The target is the KEOPS complex Pcc1-like subunit from Halobacteria.

Target sequence: MKRARVETTHDHAATIAAALRPDNTPSMSTDVSDDVVRTTIERETAGGLQSTVDDYVVNLTVAETVARTAREHDNHE

Starting minibinder: EDLWIEFRFANDGDIPILYVVLRDSEGNEKKLYYSKDGIVIYNDELDEDDEELVISLVDMFFSRGIFDMVSFEDLN

Folding the sequences together gives this model.
Amino acid sequence: MKRARVETTHDHAATIAAALRPDNTPSMSTDVSDDVVRTTIERETAGGLQSTVDDYVVNLTVAETVARTAREHDNHE
Amino acid sequence: EDLWIEFRFANDGDIPILYVVLRDSEGNEKKLYYSKDGIVIYNDELDEDDEELVISLVDMFFSRGIFDMVSFEDLN
Repeated sequence: MKRARVETTHDHAATIAAALRPDNTPSMSTDVSDDVVRTTIERETAGGLQSTVDDYVVNLTVAETVARTAREHDNHE
Repeated sequence: EDLWIEFRFANDGDIPILYVVLRDSEGNEKKLYYSKDGIVIYNDELDEDDEELVISLVDMFFSRGIFDMVSFEDLN
């Protein structure tokens, strides 16, 4: 069993976690505490771990971009 | 073979790093630090298969630009 935990800190961690959870697979578990998003990923193989971590990171960057855009509109509009 | 890899984005003093901790099935703990630019600052010796996996994952973090998306907290 290969396991990775990715901890990232965000100004809007709760928003990020909420955006990630609908896309999480059974091999992923995401928690949030204060400003920290923690995702644990478990796969049977190194290749599977690499693929799932890559998908998670892509989803994380999308969620962060969307959250920043929404905050900009709220502050200016 | 059981393996645990933890990734944190943190400040080591004033320097933002990707902090990697690897724990193998025997309970050995190994540490690697990467700079914002993907340069190795510190690394414990890993076996070949573990090193290949860590390098692949770290390369992916940098290629996806995650350093620009996160805040950095002090290491505990």

All structures and binding outcomes here are computed predictions, not measurements.

## Step 1: Two strand aromatics

Could W4S/F7W strengthen binding to the target? No, predicted binding falls sharply, so the starting design remains the reference. The binder's Trp4 lies against target Arg3, Arg5 and Thr40, whereas Ser4 only grazes Arg3. Trp7 keeps Phe7's backbone hydrogen bonds to target Arg5 and Glu7 and its contact with Val6. Uncompensated loss of packing may be responsible, or the larger ring may fit poorly.

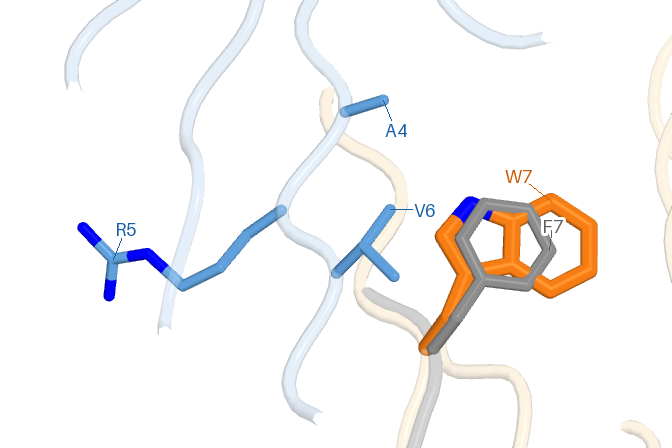
F7W beside target Ala4, Arg5 and Val6, with the old side chain gray, the new one orange and target residues blue. These views use one predicted model apiece and draw its polar contacts as dashes; some don't hold up in repeat predictions, and the text doesn't count them.

## Step 2: Strand and loop

Could E6L/S71N give the binder a tighter hold? Yes, the modelled hold is tighter, and this becomes the reference. The binder's Glu6 sits near target Glu7, a like charge; Leu6 removes that repulsion and rests against both Arg5 and Glu7. In the binder's loop, Asn71 keeps serine's backbone pairing with target Thr9 and adds a hydrogen bond to Asp11. Either change could help.

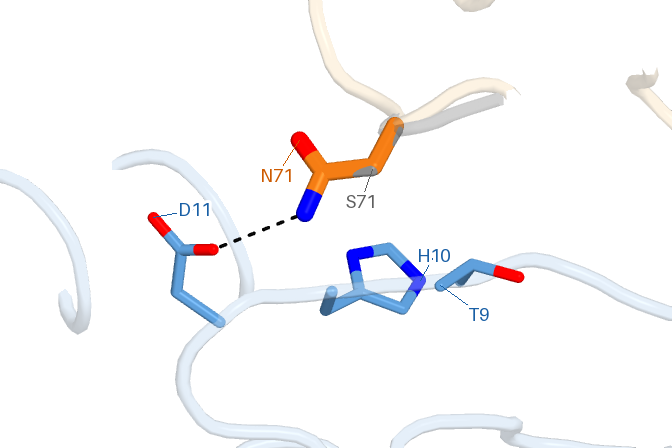
S71N near target Thr9, His10 and Asp11.

## Step 3: The helix end

Is F61H/R64E an improvement over the reference? No, it is predicted to be far worse, with no reliable bound arrangement, and is dropped. In the reference, binder Phe61 covers target Val6, Val53 and Val57, and Arg64 forms a salt bridge with Asp54. Histidine probably suits that greasy patch poorly, while glutamate would face a like charge.

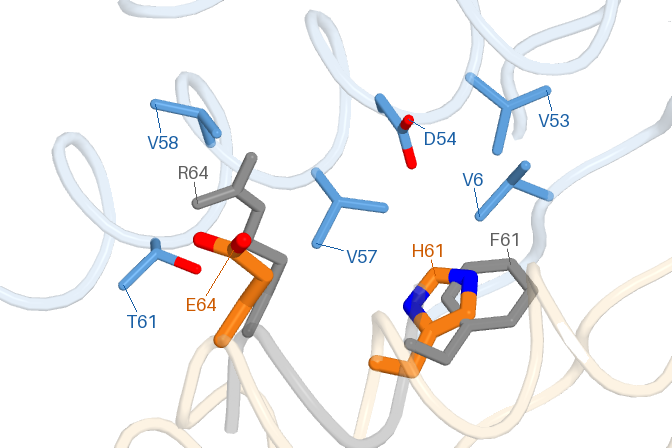
F61H/R64E with target Val6, Val53, Asp54 and Val57.

## Step 4: Two basic side chains

Is D2H/L57K a good idea for binding? A bad one: predicted affinity drops steeply, and the reference stands. Binder Lys57 keeps leucine's contacts with target Gln50 and Val53 and adds a salt bridge to Asp54, but partly burying a charge may cost more than the bridge repays. Binder His2 gains a hydrogen bond to target Met1, while its neighbors Glu1 and Leu3 lose their backbone bonds to that residue.

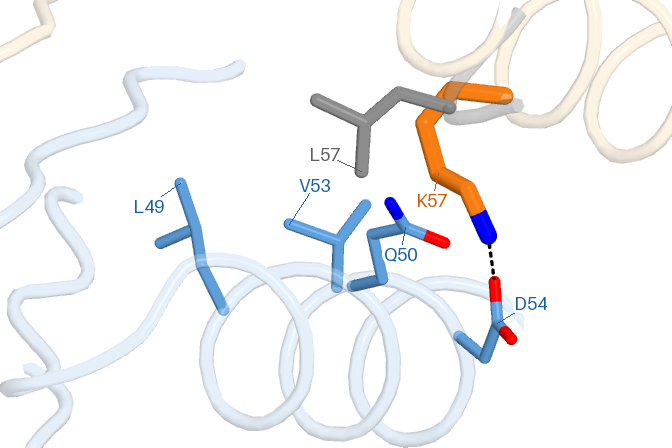
L57K beside target Gln50, Val53 and Asp54.

## Step 5: Charges for hydrophobes

Could W4D/M69K boost binding? Yes, it likely does, giving a new reference. Binder Asp4 gives up tryptophan's contact with target Thr40 but forms salt bridges with Arg3 and Arg5, which serine could not do. Lys69 keeps methionine's contacts with target Thr61 and Glu64, adding a salt bridge to Glu64 and hydrogen bonds to Thr65 and His10. Both charges complement their surroundings, so either may contribute.

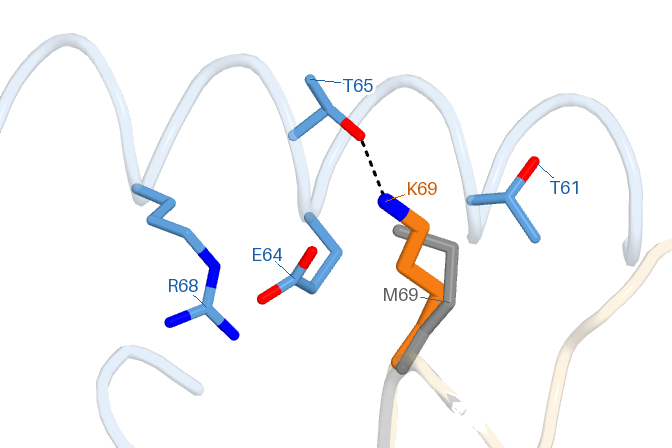
M69K among target Thr61, Glu64, Thr65 and Arg68.

## Step 6: Two tyrosines

Could D2Y/I66Y tighten the hold? No, the predicted hold is looser, and neither mutation is kept. Binder Tyr2 trades aspartate's hydrogen bond to target Met1 for one to Arg3. Ile66 touches target Val57 and Leu60; Tyr66 leaves Val57 and reaches Thr8. The bulky ring may displace the binder's loop, since Lys69 also loses its bond to target His10 and its packing against Glu64.

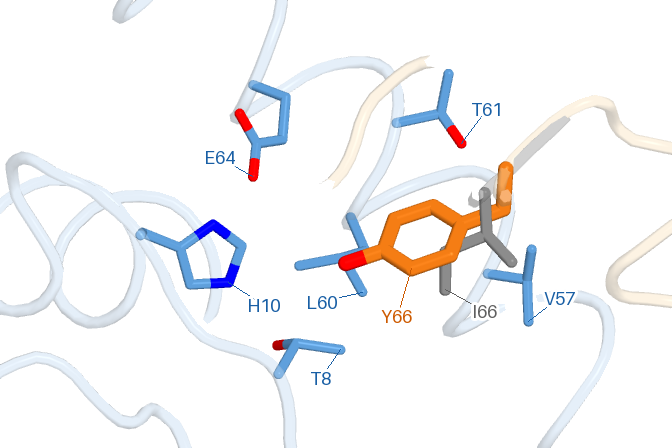
I66Y near target Thr8, Val57 and Leu60.

## Step 7: Acids on the strand

Does L3E/A10E/E73I improve on the reference? No, it is a predicted step backward and is set aside. Binder Glu3 keeps leucine's backbone pairing and adds a salt bridge to target Lys2, while position 10 makes no steady contact either way. Ile73 loses glutamate's hydrogen bond to target Thr9 and most of its packing, and binder Lys69 loses its bridge to Glu64. These losses may outweigh the gain.

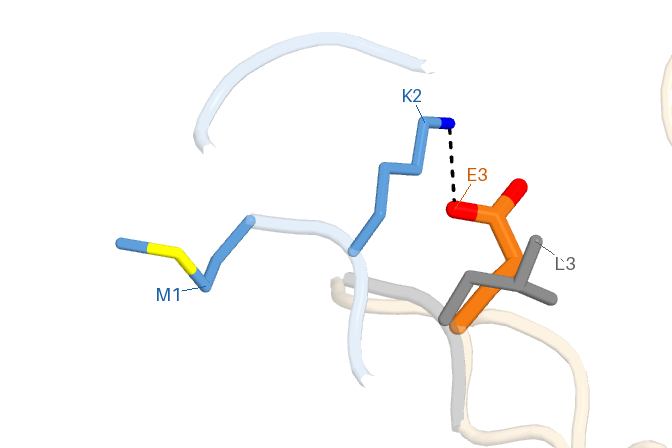
L3E beside target Met1 and Lys2.

## Step 8: Helix and tail

Is M60L/E73K good or bad for binding? Neither, really: predicted binding holds steady, so the reference stays. Binder Leu60 keeps methionine's contacts with target Gln50 and Asp54 but misses Val53. Lys73 swaps a hydrogen bond to target Thr9 for a salt bridge with Asp35 and contact with Val36. The changes may cancel, or each may matter little.

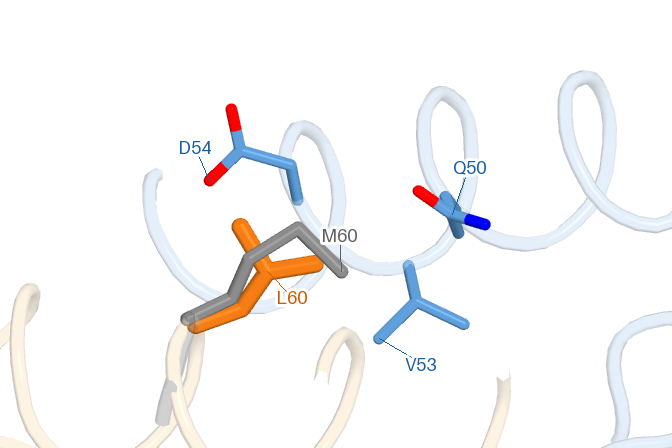
M60L facing target Gln50, Val53 and Asp54.

## Step 9: Longer side chains

Could L3R/I66M boost binding? No, it likely stays level, and the reference is unchanged. Binder Arg3 pairs with the backbone of target Met1 and Arg3 just as leucine does, and still touches Lys2. Met66 preserves isoleucine's contacts with target Val57 and Leu60, suggesting that a flexible hydrophobe can do the same job.

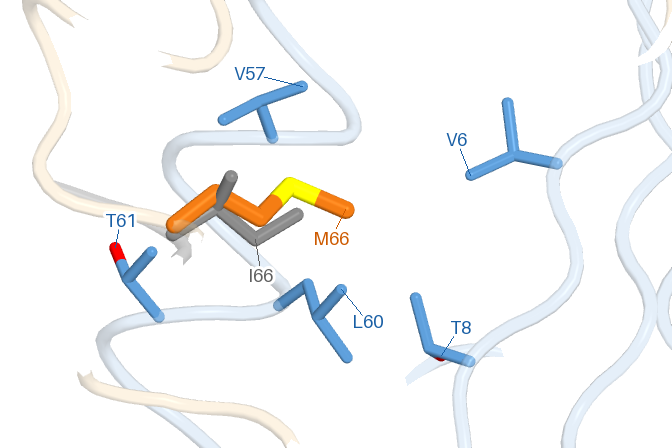
I66M against target Val57 and Leu60.

## Step 10: Rings near the ends

Could L3P/E73H give a firmer grip? No, the computed grip weakens, and the pair is discarded. Proline has no amide hydrogen to donate, and binder Pro3 loses leucine's backbone bonds to target Met1 and Arg3, probably fraying the strand pairing. His73 hydrogen-bonds to target Asp11 in place of Thr9, evidently without rescuing the variant.

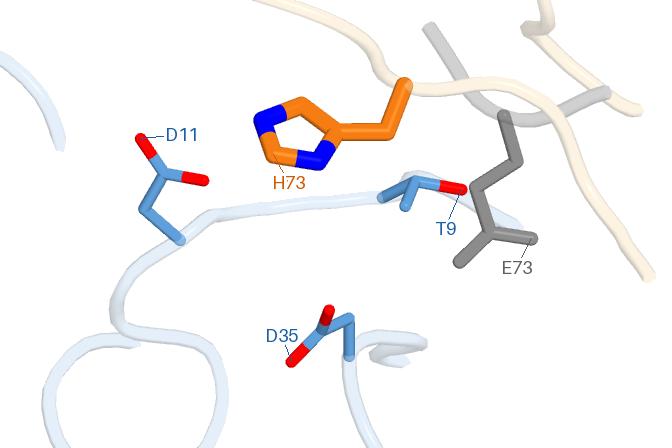
E73H near target Thr9, Asp11 and Asp35, with the old binder laid onto the new pose.

## Step 11: Branched side chains

Is L6I/L57V an improvement? No, it is predicted to bind less well, so both leucines stay. Binder Ile6 touches target Arg5 but no longer Glu7, and the shorter Val57 scarcely reaches target Gln50 and Val53. Binder Asp4 also loses its bridge to target Arg5. Leucine's reach seems to matter at one or both positions.

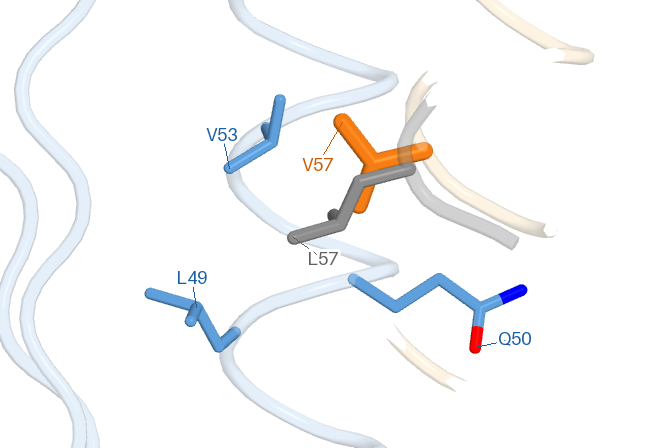
L57V near target Leu49, Gln50 and Val53.

## Step 12: Two phenylalanines

Is F9Y/F61M a good idea? A bad one: modelled affinity falls sharply, and the reference stands. Binder Tyr9 loses phenylalanine's contact with target Thr8 and only brushes Glu7. Met61 makes scant contact with the three target valines that Phe61 covers, suggesting that this patch needs a broad ring as well as hydrophobicity.

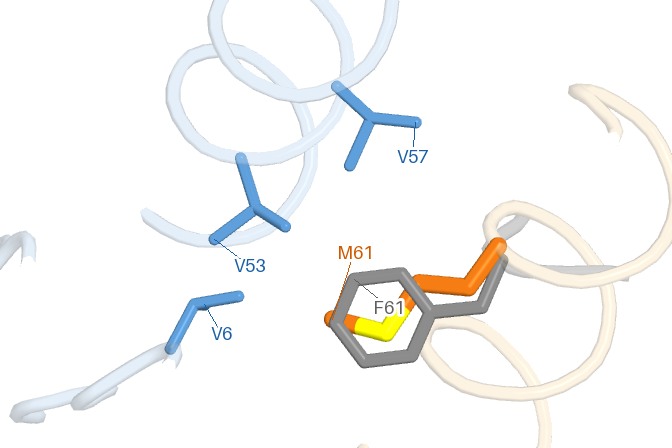
F61M over target Val6, Val53 and Val57.

## Step 13: Strand, helix and loop

Could L6E/M60L/N71P strengthen binding? No, it likely reduces it, and none is carried forward. Binder Glu6 gains a salt bridge with target Arg5 but again sits near Glu7, which loses its bridge to binder Arg8. Pro71 gives up asparagine's bonds to target Thr9 and Asp11. Leu60 again misses target Val53, but it appeared in the level step 8, so the other two are likelier causes.

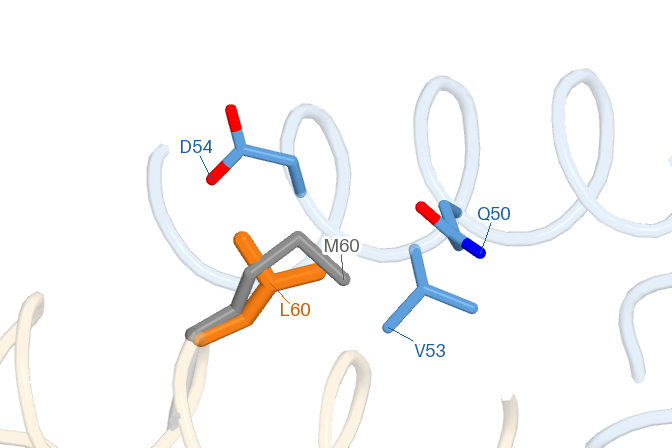
M60L beside target Gln50, Val53 and Asp54.

## Step 14: Along the strand

Could D4E/F7S tighten the hold? No, the predicted hold is far looser, with no dependable placement on the target, and the pair is dropped. Glu4 preserves the charge with which binder Asp4 engages target Arg3 and Arg5. Ser7 removes the ring that meets target Val6, making it the likelier culprit, though neither mutation is tested alone.

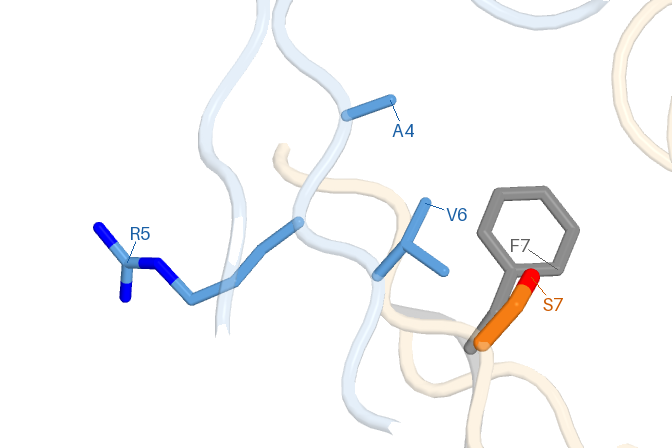
F7S near target Ala4, Arg5 and Val6.

## Step 15: Larger polar side chains

Does S56Y/V70Q beat the reference? No, it is a large predicted step backward, and the reference stays. Binder Tyr56 touches target Gln50 as serine does. Gln70 keeps valine's contact with target Thr8 and adds a hydrogen bond to Thr9's backbone. However, binder Met60 loses contact with target Gln50, and Lys69 loses its bonds to His10 and Glu64. The added bulk may unsettle these neighbors.

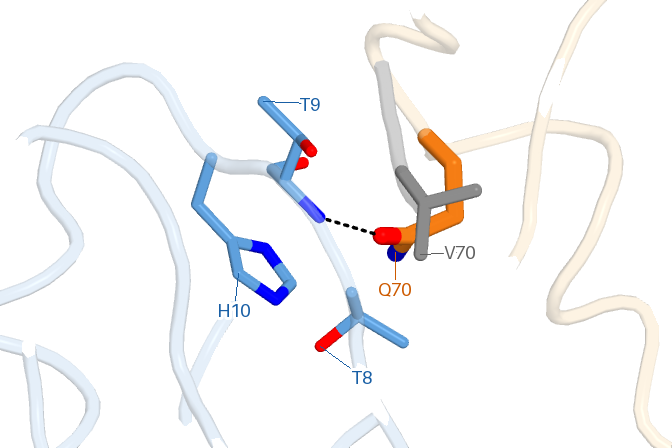
V70Q beside target Thr8, Thr9 and His10.

## Step 16: Strand start and loop

Is D2N/I66V/E73P good or bad for binding? Good: predicted affinity rises, and this becomes the reference. Binder Asn2 loses aspartate's hydrogen bond to target Met1, Val66 keeps contact with Val57 but not Leu60, and Pro73 touches Thr9 without glutamate's hydrogen bond. These contacts do not explain the gain.

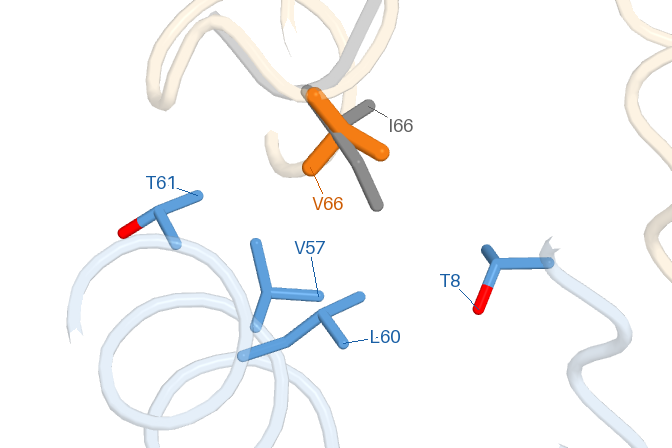
I66V near target Thr8, Val57 and Leu60.

## What the target wants

The best design combines steps 2, 5 and 16. It has a confidently modelled interface and is predicted to bind far better than the start.

Final minibinder: ENLDILFRFANDGDIPILYVVLRDSEGNEKKLYYSKDGIVIYNDELDEDDEELVISLVDMFFSRGVFDKVNFPDLN

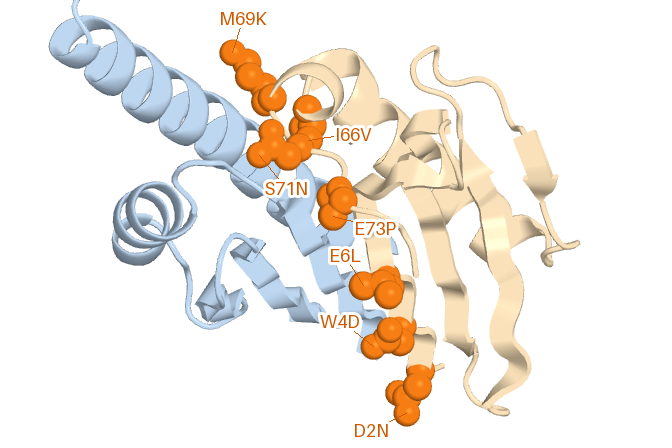
The final complex, with the target pale blue, the binder pale orange and side chains that differ from the start as orange spheres.

Because mutations always come in groups, preferences at single positions are inferences. The predictions favor backbone pairing with the target's first strand through binder positions 3, 5, 7 and 71, so proline is best avoided there. Along the binder's strand, they favor Asp4 opposite target Arg3 and Arg5, uncharged Leu6 beside Glu7, and phenylalanines at 7 and 9 against Val6 and Thr8.

On the binder's helix, they favor Leu57 against target Val53, Phe61 over Val6 and Val57, and positively charged Arg64 facing Asp54. In the loop, they favor modest hydrophobes at 66 and 70, Lys69 near target Glu64 and Thr65, and Asn71 reaching Asp11. Binder positions 2, 60 and 73 appear more tolerant.

Variants that shrink the hydrophobic anchors, make them polar, or add bulk at binder positions 56, 66 or 70 tend to fare worse. A new salt bridge does not guarantee better predicted binding, especially when existing contacts are lost.